# Mutating a minibinder against a Legionellaceae SAM-dependent methyltransferase

Target sequence: MTAFRFSRDTRFNPIYLPEIKKQLSATGWTFKESVDLSEHFIHWYTILLDSFEQKREQVKQQFGQQAWDILYSGYKQLLLGLNTKKIGGIVVYASLNHT

Starting binder: QYEKVLEKLGFSSSNVPGEEELPEEIRKRMGNNIIHADSPDVDLGEKDEIGVVAPVDIEEPSSEESRKRFERLLKKAEEIIRSR

This is the structural model for those sequences.
């Protein structure tokens, strides 16, 4: 999903949901539980976009029109991905194996 | 560059909700043992259980870089726990 990955300066490093248990096991961790946080992510990004829009002119003046366009478009595409379930938010609980 | 814009607006440079936006039961369960997957730093309290807060790809596999970053984060957490 290239539309949800900002420039290198705006780090977005998602974990692939179906492979979390495999990655944990391969690195010596025991999966305990996961909780879907997608609604909390949606809420947080919605608040972020509202605040970001309220500061539109300040952002444009200080950082330029292009920075505004990239960030605003990027966050809107992120919300679209969340709302269409192409991406999500999670907390994964794990404990370290004894080795 | 864009992290500076977010900081100027008073937001975290993280791409996940800040600690204040997490549900209370997560904060109570984990305390200081929460890892934000997009953070370069791992700072853990005394518990053996960690909670990793992360964005996820559902339909498409993550990039190799994202996979390696997650593995590095888990290794860092292991080093901290074993050093106690």
């Amino acid at each position: 999903m290239t539309a949800f990955r900002f420039s290198r300066d705006t780090r977005f490093n998602p974990i692939y949901l179906p492979e979390i248990k495999k990655q944990l096991s391969a690195t010596g961790w025991t999966f305990k539980e996961s909780v879907d946080l997608s609604e909390h992510f949606i809420h947080w990004y919605t608040i972020l976009l509202d605040s970001f829009e309220q500061k539109r002119e300040q952002v444009k003046q200080q950082f330029g029109q292009q920075a505004w366009d990239i960030l605003y478009s990027g966050y809107k595409q992120l919300l679209l991905g969340l709302n269409t379930k192409k991406i999500g938010g999670i907390v994964v609980y794990a404990s370290l194996n004894h080795t | 560059q864009y992290e500076k814009v977010l900081e100027k607006l008073g937001f975290s440079s993280s791409n996940v909700p800040g600690e204040e936006e997490l549900p209370e039961e997560i904060r109570k369960r984990m305390g200081n043992n929460i890892i934000h997957a997009d953070s370069p730093d791992v700072d853990l309290g005394e518990k053996d259980e960690i909670g990793v807060v992360a964005p996820v790809d559902i339909e498409e596999p993550s990039s190799e870089e994202s996979r390696k970053r997650f593995e590095r984060l888990l290794k860092k957490a292991e080093e901290i726990i074993r050093s106690r």

Every structure and outcome here is a computer prediction, not a measurement.

## E21D+V52Q+L74V

Binder E21 touches target W44, strand residue V52 pairs with target V92, and helical L74 rests against target L24 and W29. How would E21D+V52Q+L74V change engagement?

Predicted engagement weakens greatly. No reliable binding arrangement emerges, so the cause cannot be traced.

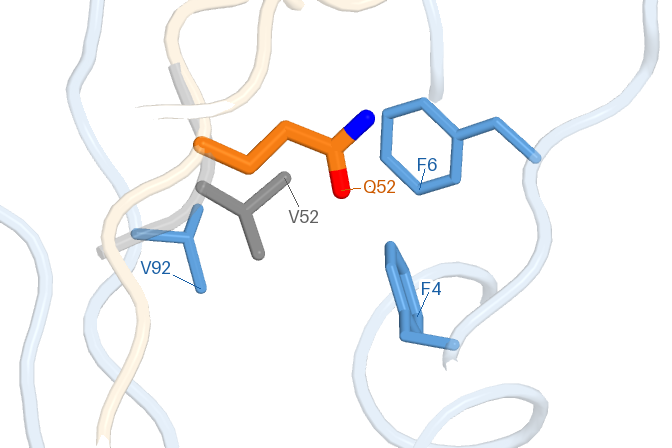
V52Q near target F4, F6 and V92, with the old side chain gray, the new one orange and target residues blue. In every panel, a dashed line is a polar contact in that particular model; the description keeps to bonds found in a majority of the models.

## I50V+L74Q+R82K

Binder I50 and L74 both touch target W29, while R82 meets target L96 and N97. Suppose I50V+L74Q+R82K were introduced: what would happen to binding?

It would probably weaken greatly. The binder shifts, Q74 leaves target L24 and W29, and K82 finds no lasting partner. Polar glutamine may suit that hydrophobic patch poorly.

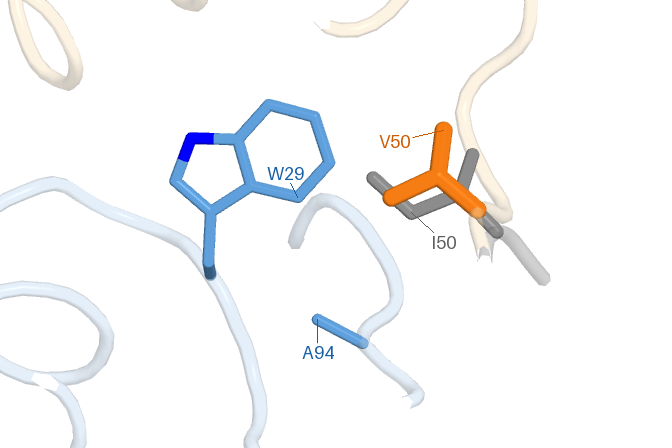
I50V with target W29 and A94.

## N15R+R29Q+R82E

Binder loop residue N15 touches target F12, helical R29 forms a salt bridge with target E33, and R82 meets target L96. Is binding preserved, improved or reduced following N15R+R29Q+R82E?

Sharply reduced, in the prediction. All three alter charge, but without a dependable modelled complex none can be singled out.

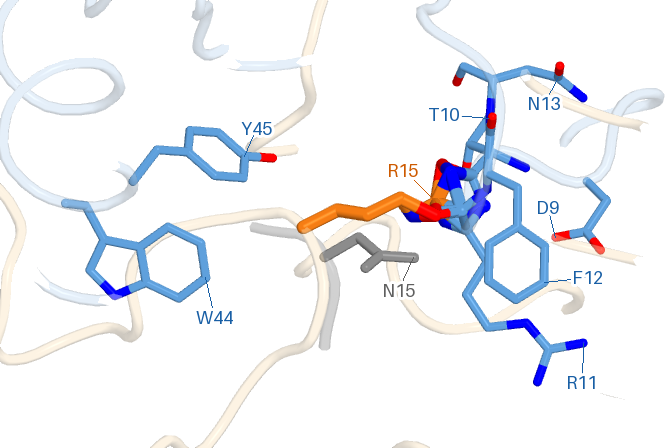
N15R with target R11, F12 and Y45.

## K4R+D48R+I50E

Binder K4 grazes target F63, D48 skirts target A94 to L96, and strand residue I50 lies against target W29 and A94. How would K4R+D48R+I50E affect engagement?

Predicted engagement falls steeply, and the binder's placement becomes uncertain. A charge on I50's nonpolar site is one plausible cause.

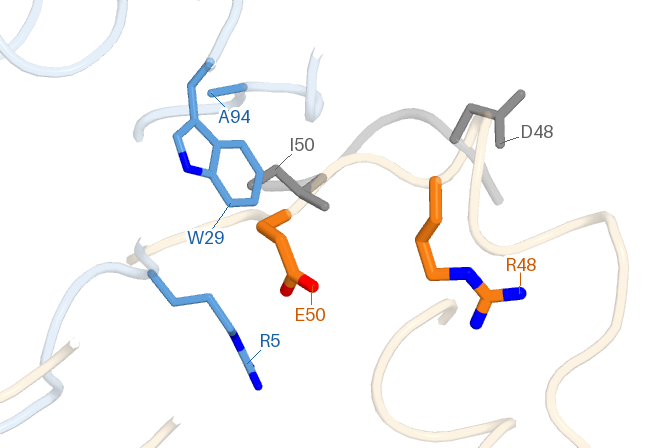
I50E and D48R with target R5, W29 and A94.

## E3D+G18A+R82E

Binder E3 and G18 only brush target R11 and W44, respectively; R82 hydrogen-bonds to target N97's backbone. What would E3D+G18A+R82E do to binding?

It would probably become much weaker. D3 gains a salt bridge to target R11 and A18 meets target W44, but E82 loses its hold and the binder moves. Those gains apparently cannot compensate.

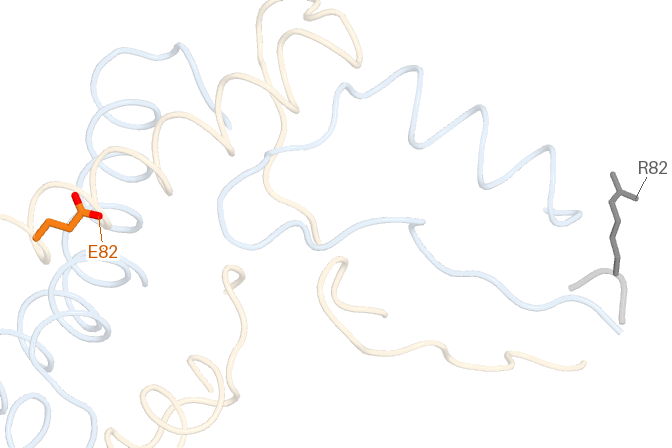
R82E in superimposed models, with no target residue close enough to draw.

## E21K+A54P+E59Q

Binder E21 contacts target W44, E59 contacts target K86, and strand residue A54 pairs with target I90's backbone. Does E21K+A54P+E59Q preserve, improve or reduce binding?

It greatly reduces predicted binding, leaving no trustworthy arrangement. Proline lacks a backbone NH and may disrupt the strand pairing.

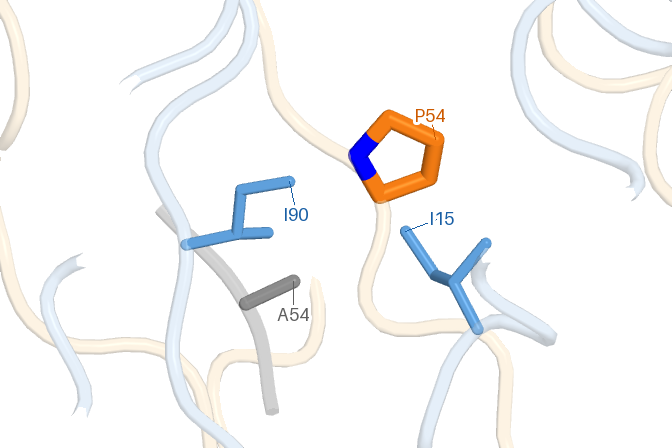
A54P in superimposed models, with target I15 and I90.

## P17F+I26V+L74W

Binder P17 lies against target F41 and W44, I26 against target L37 and V91, and L74 against target L24 and W29. How would P17F+I26V+L74W change engagement?

Predicted engagement is essentially unchanged, so the starting binder remains the running best. F17 adds target H40, V26 loses target L37, and W74 keeps leucine's partners while reaching target A94. Position 74 seems to tolerate extra hydrophobic bulk.

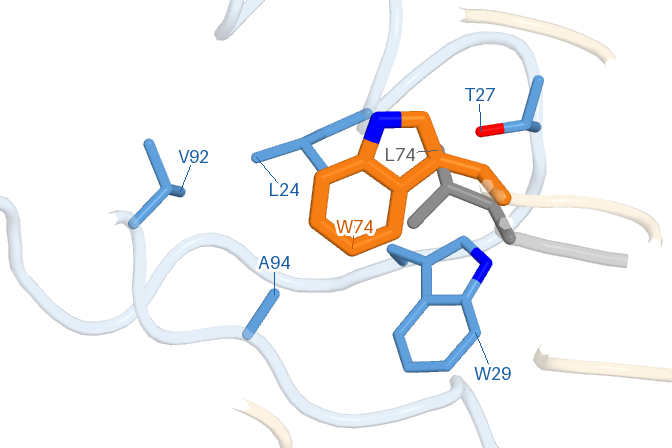
L74W with target L24, W29 and A94.

## E59Y+R69P+L74D

Binder E59 touches target K86; in the third helix, R69 touches target N13 and L74 target W29. Suppose we introduce E59Y+R69P+L74D: what happens to binding?

It would likely weaken drastically. The binder repositions, carrying D74 over to target T10, F12 and N13. Proline may distort the helix, and aspartate is a poor match for leucine's hydrophobic site.

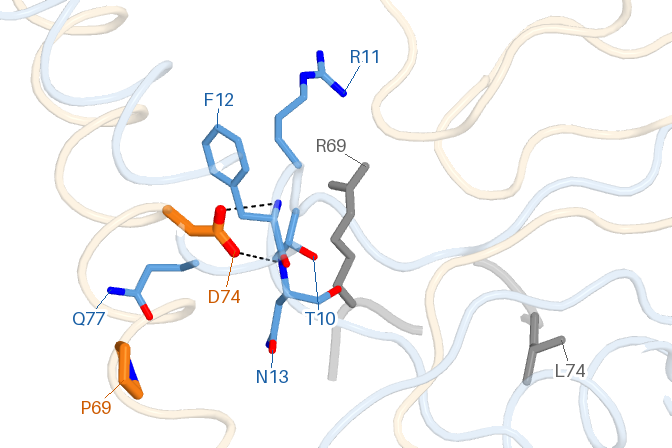
L74D and R69P in superimposed models, with target T10, F12, N13 and Q77.

## K8F+S14G+E78A

Binder K8, in the first helix, touches target F63; S14 grazes target W44, and E78 meets target L96. Is binding preserved, improved or reduced following K8F+S14G+E78A?

Improved, by prediction, and this mutant becomes the running best. F8 spreads across target Q58, V59, Q62 and F63, A78 adds target W29, and G14 changes little. Better nonpolar coverage probably helps, though no mutation is tested alone.

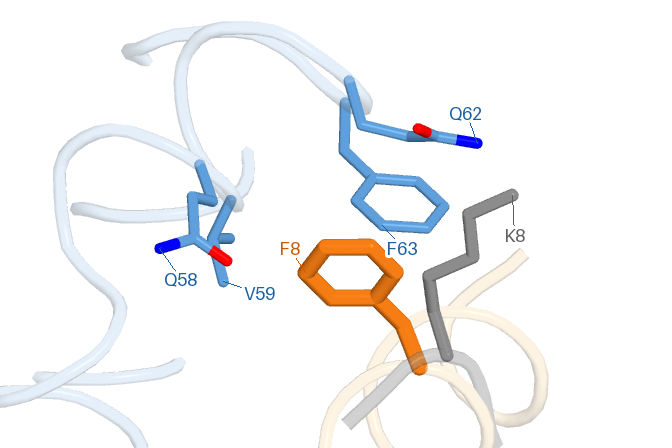
K8F with target Q58, V59, Q62 and F63.

## V5D+R29L+V53L

Binder V5 nestles among target F52, F63 and L71, R29 pairs with target E33, and V53 touches target F41 and V91. How would V5D+R29L+V53L alter engagement?

Predicted engagement weakens. D5 keeps only target F63, L53 keeps only target F41, and the salt bridge disappears. Placing a charge among hydrophobic side chains is probably costly.

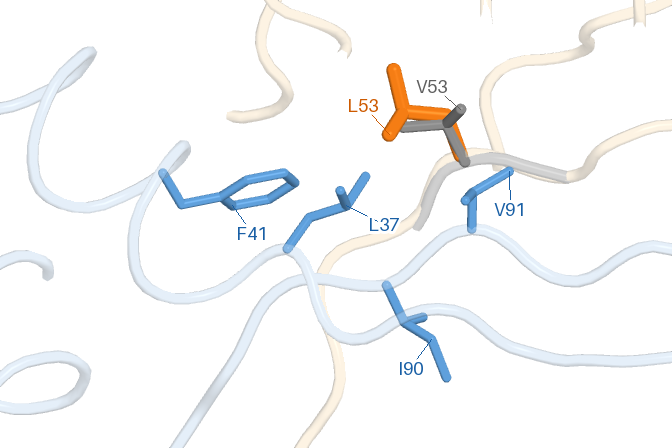
V53L with target F41 and V91.

## V16A+G51A+E60R

Binder V16 touches target F41, strand residue G51 skims target V91 to Y93, and E60 forms a salt bridge with target R5. What would V16A+G51A+E60R do to binding?

Probably little at all, and the running best stands. A16 retains target F41, A51 meets target Y93, and R60 loses the bridge. Small gains and losses may cancel.

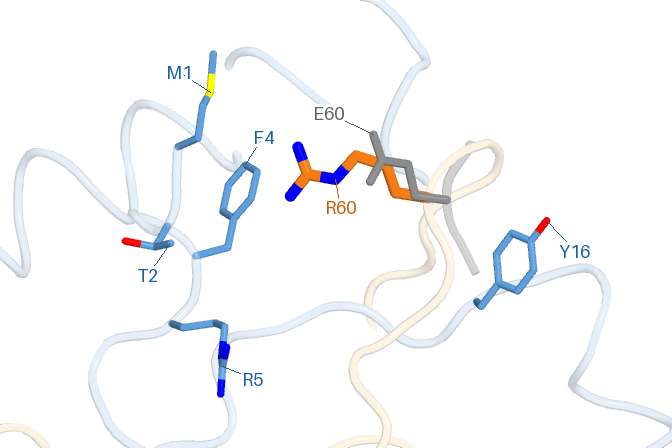
E60R with target F4, R5 and Y16.

## Y2H+R29M+M30F

Binder Y2 touches target D9 and L71; R29 and M30 share target Y93. Does Y2H+R29M+M30F preserve, improve or reduce binding?

It reduces predicted binding. H2 hydrogen-bonds to target Y75, and M29 and F30 keep target Y93. Losing the salt bridge to target E33 may outweigh the new bond.

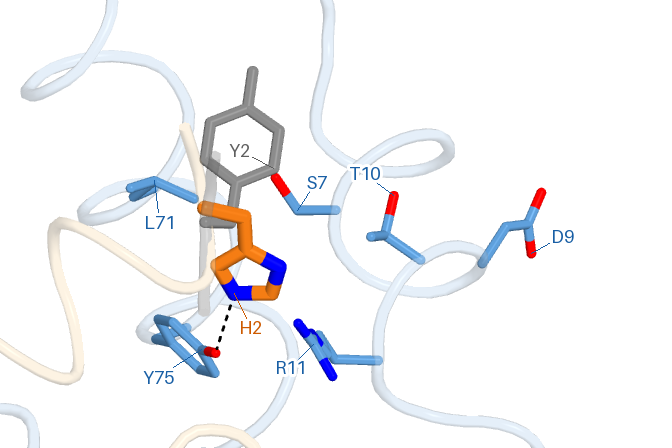
Y2H with target T10, R11, L71 and Y75.

## N15W+R29G+I81F

Binder N15 hydrogen-bonds to the backbone of target T10 and R11, R29 contacts target E33 and Y93, and I81 touches target W29 and L96. How would N15W+R29G+I81F change engagement?

Predicted engagement weakens. W15 reaches target F6, Y75 and L78, and F81 keeps isoleucine's partners, but G29 holds nothing steadily. That loss, with glycine loosening the helix, could mask any benefit from tryptophan.

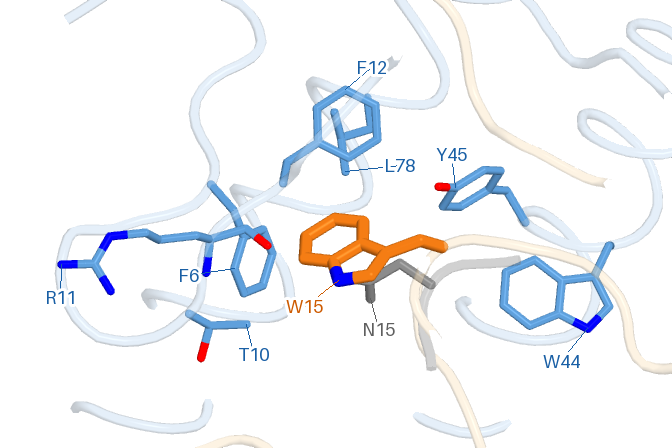
N15W with target F6, F12, Y45 and L78.

## N15F+G51A+E60R

Binder N15 sits by target T10, R11 and F12, G51 skims target Y93, and E60 pairs with target R5. Suppose N15F+G51A+E60R were introduced: what would happen to binding?

It would likely improve, and this mutant becomes the running best. F15 nestles among target F4, F6, R11, F12 and L78; A51 meets target Y93 and R60 target M1. Because G51A+E60R made little difference alongside V16A, phenylalanine filling this aromatic pocket is the likeliest explanation.

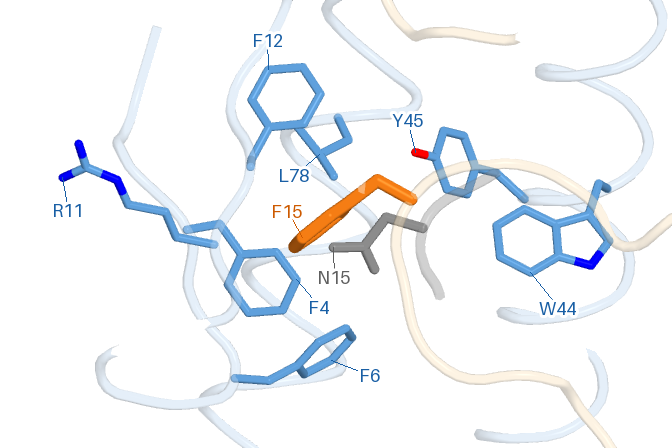
N15F with target F4, F6, F12 and L78.

## V16A+I58P+S66A

Binder V16 touches target F41, I58 pairs with target K86's backbone just beyond the strand, and S66 hydrogen-bonds to target N13. Is binding preserved, improved or reduced following V16A+I58P+S66A?

Reduced, in the prediction. A16 keeps its partner, but P58 and A66 both forfeit their hydrogen bonds, which probably explains the decline.

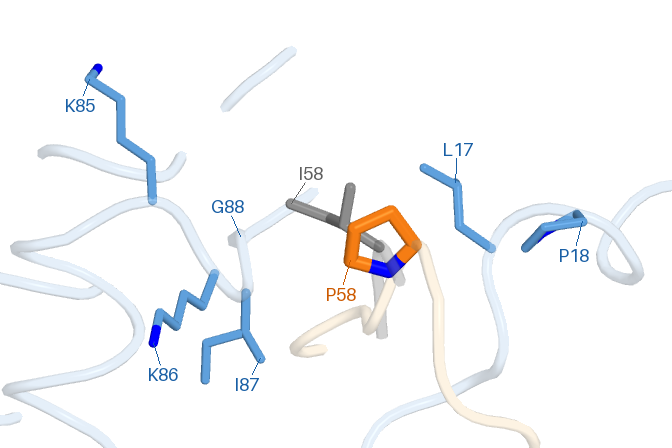
I58P with target K86 and I87.

## Q1S+V53P+I58P

Binder Q1 grazes target F6, V53 rests on target F41 and V91, and I58 contacts target K86 and I87. How would Q1S+V53P+I58P affect engagement?

Predicted engagement weakens. S1 has no lasting partner, both prolines only brush the target, and the backbone bond to target K86 vanishes again. Proline seems ill suited to this extended stretch.

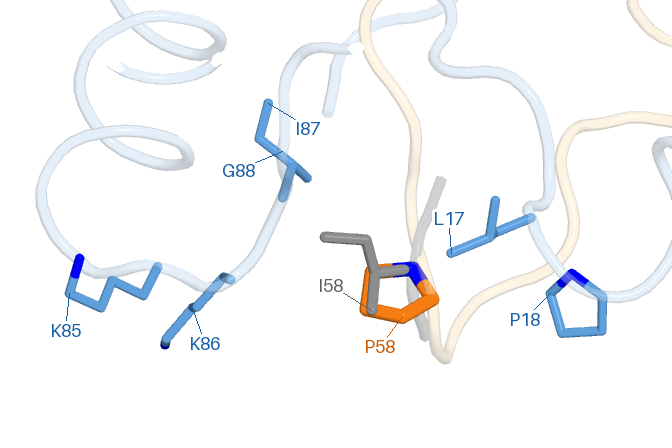
I58P with target L17, K86 and I87.

## What this target wants

The best design overall carries K8F+S14G+E78A and N15F+G51A+E60R. Its modelled interface is confident, and it is predicted to bind far better than the starting binder.

Final binder: QYEKVLEFLGFSSGFVPGEEELPEEIRKRMGNNIIHADSPDVDLGEKDEIAVVAPVDIERPSSEESRKRFERLLKKAAEIIRSR

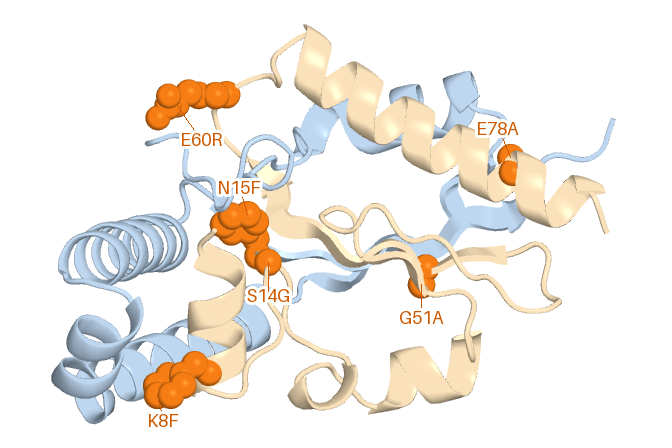
The final complex, with the target pale blue, the binder pale orange and side chains that differ from the start as orange spheres.

The predictions favor an extended binder strand, roughly positions 50 to 58, whose backbone pairs with the target between K86 and A94. Around it they favor hydrophobic side chains: phenylalanine at binder 15 in the pocket by target F4, F6 and F12; phenylalanine at 8 and valine at 5 near target F63; and isoleucine at 50, leucine or tryptophan at 74 and alanine at 78 around target W29. They also favor keeping binder R29 opposite target E33, and R82 beside target L96 and N97.

They disfavor proline at binder 53, 54 or 58, charges at 5 or 50, and small or polar residues at 74. Since mutations always came in threes, each of these preferences remains an inference.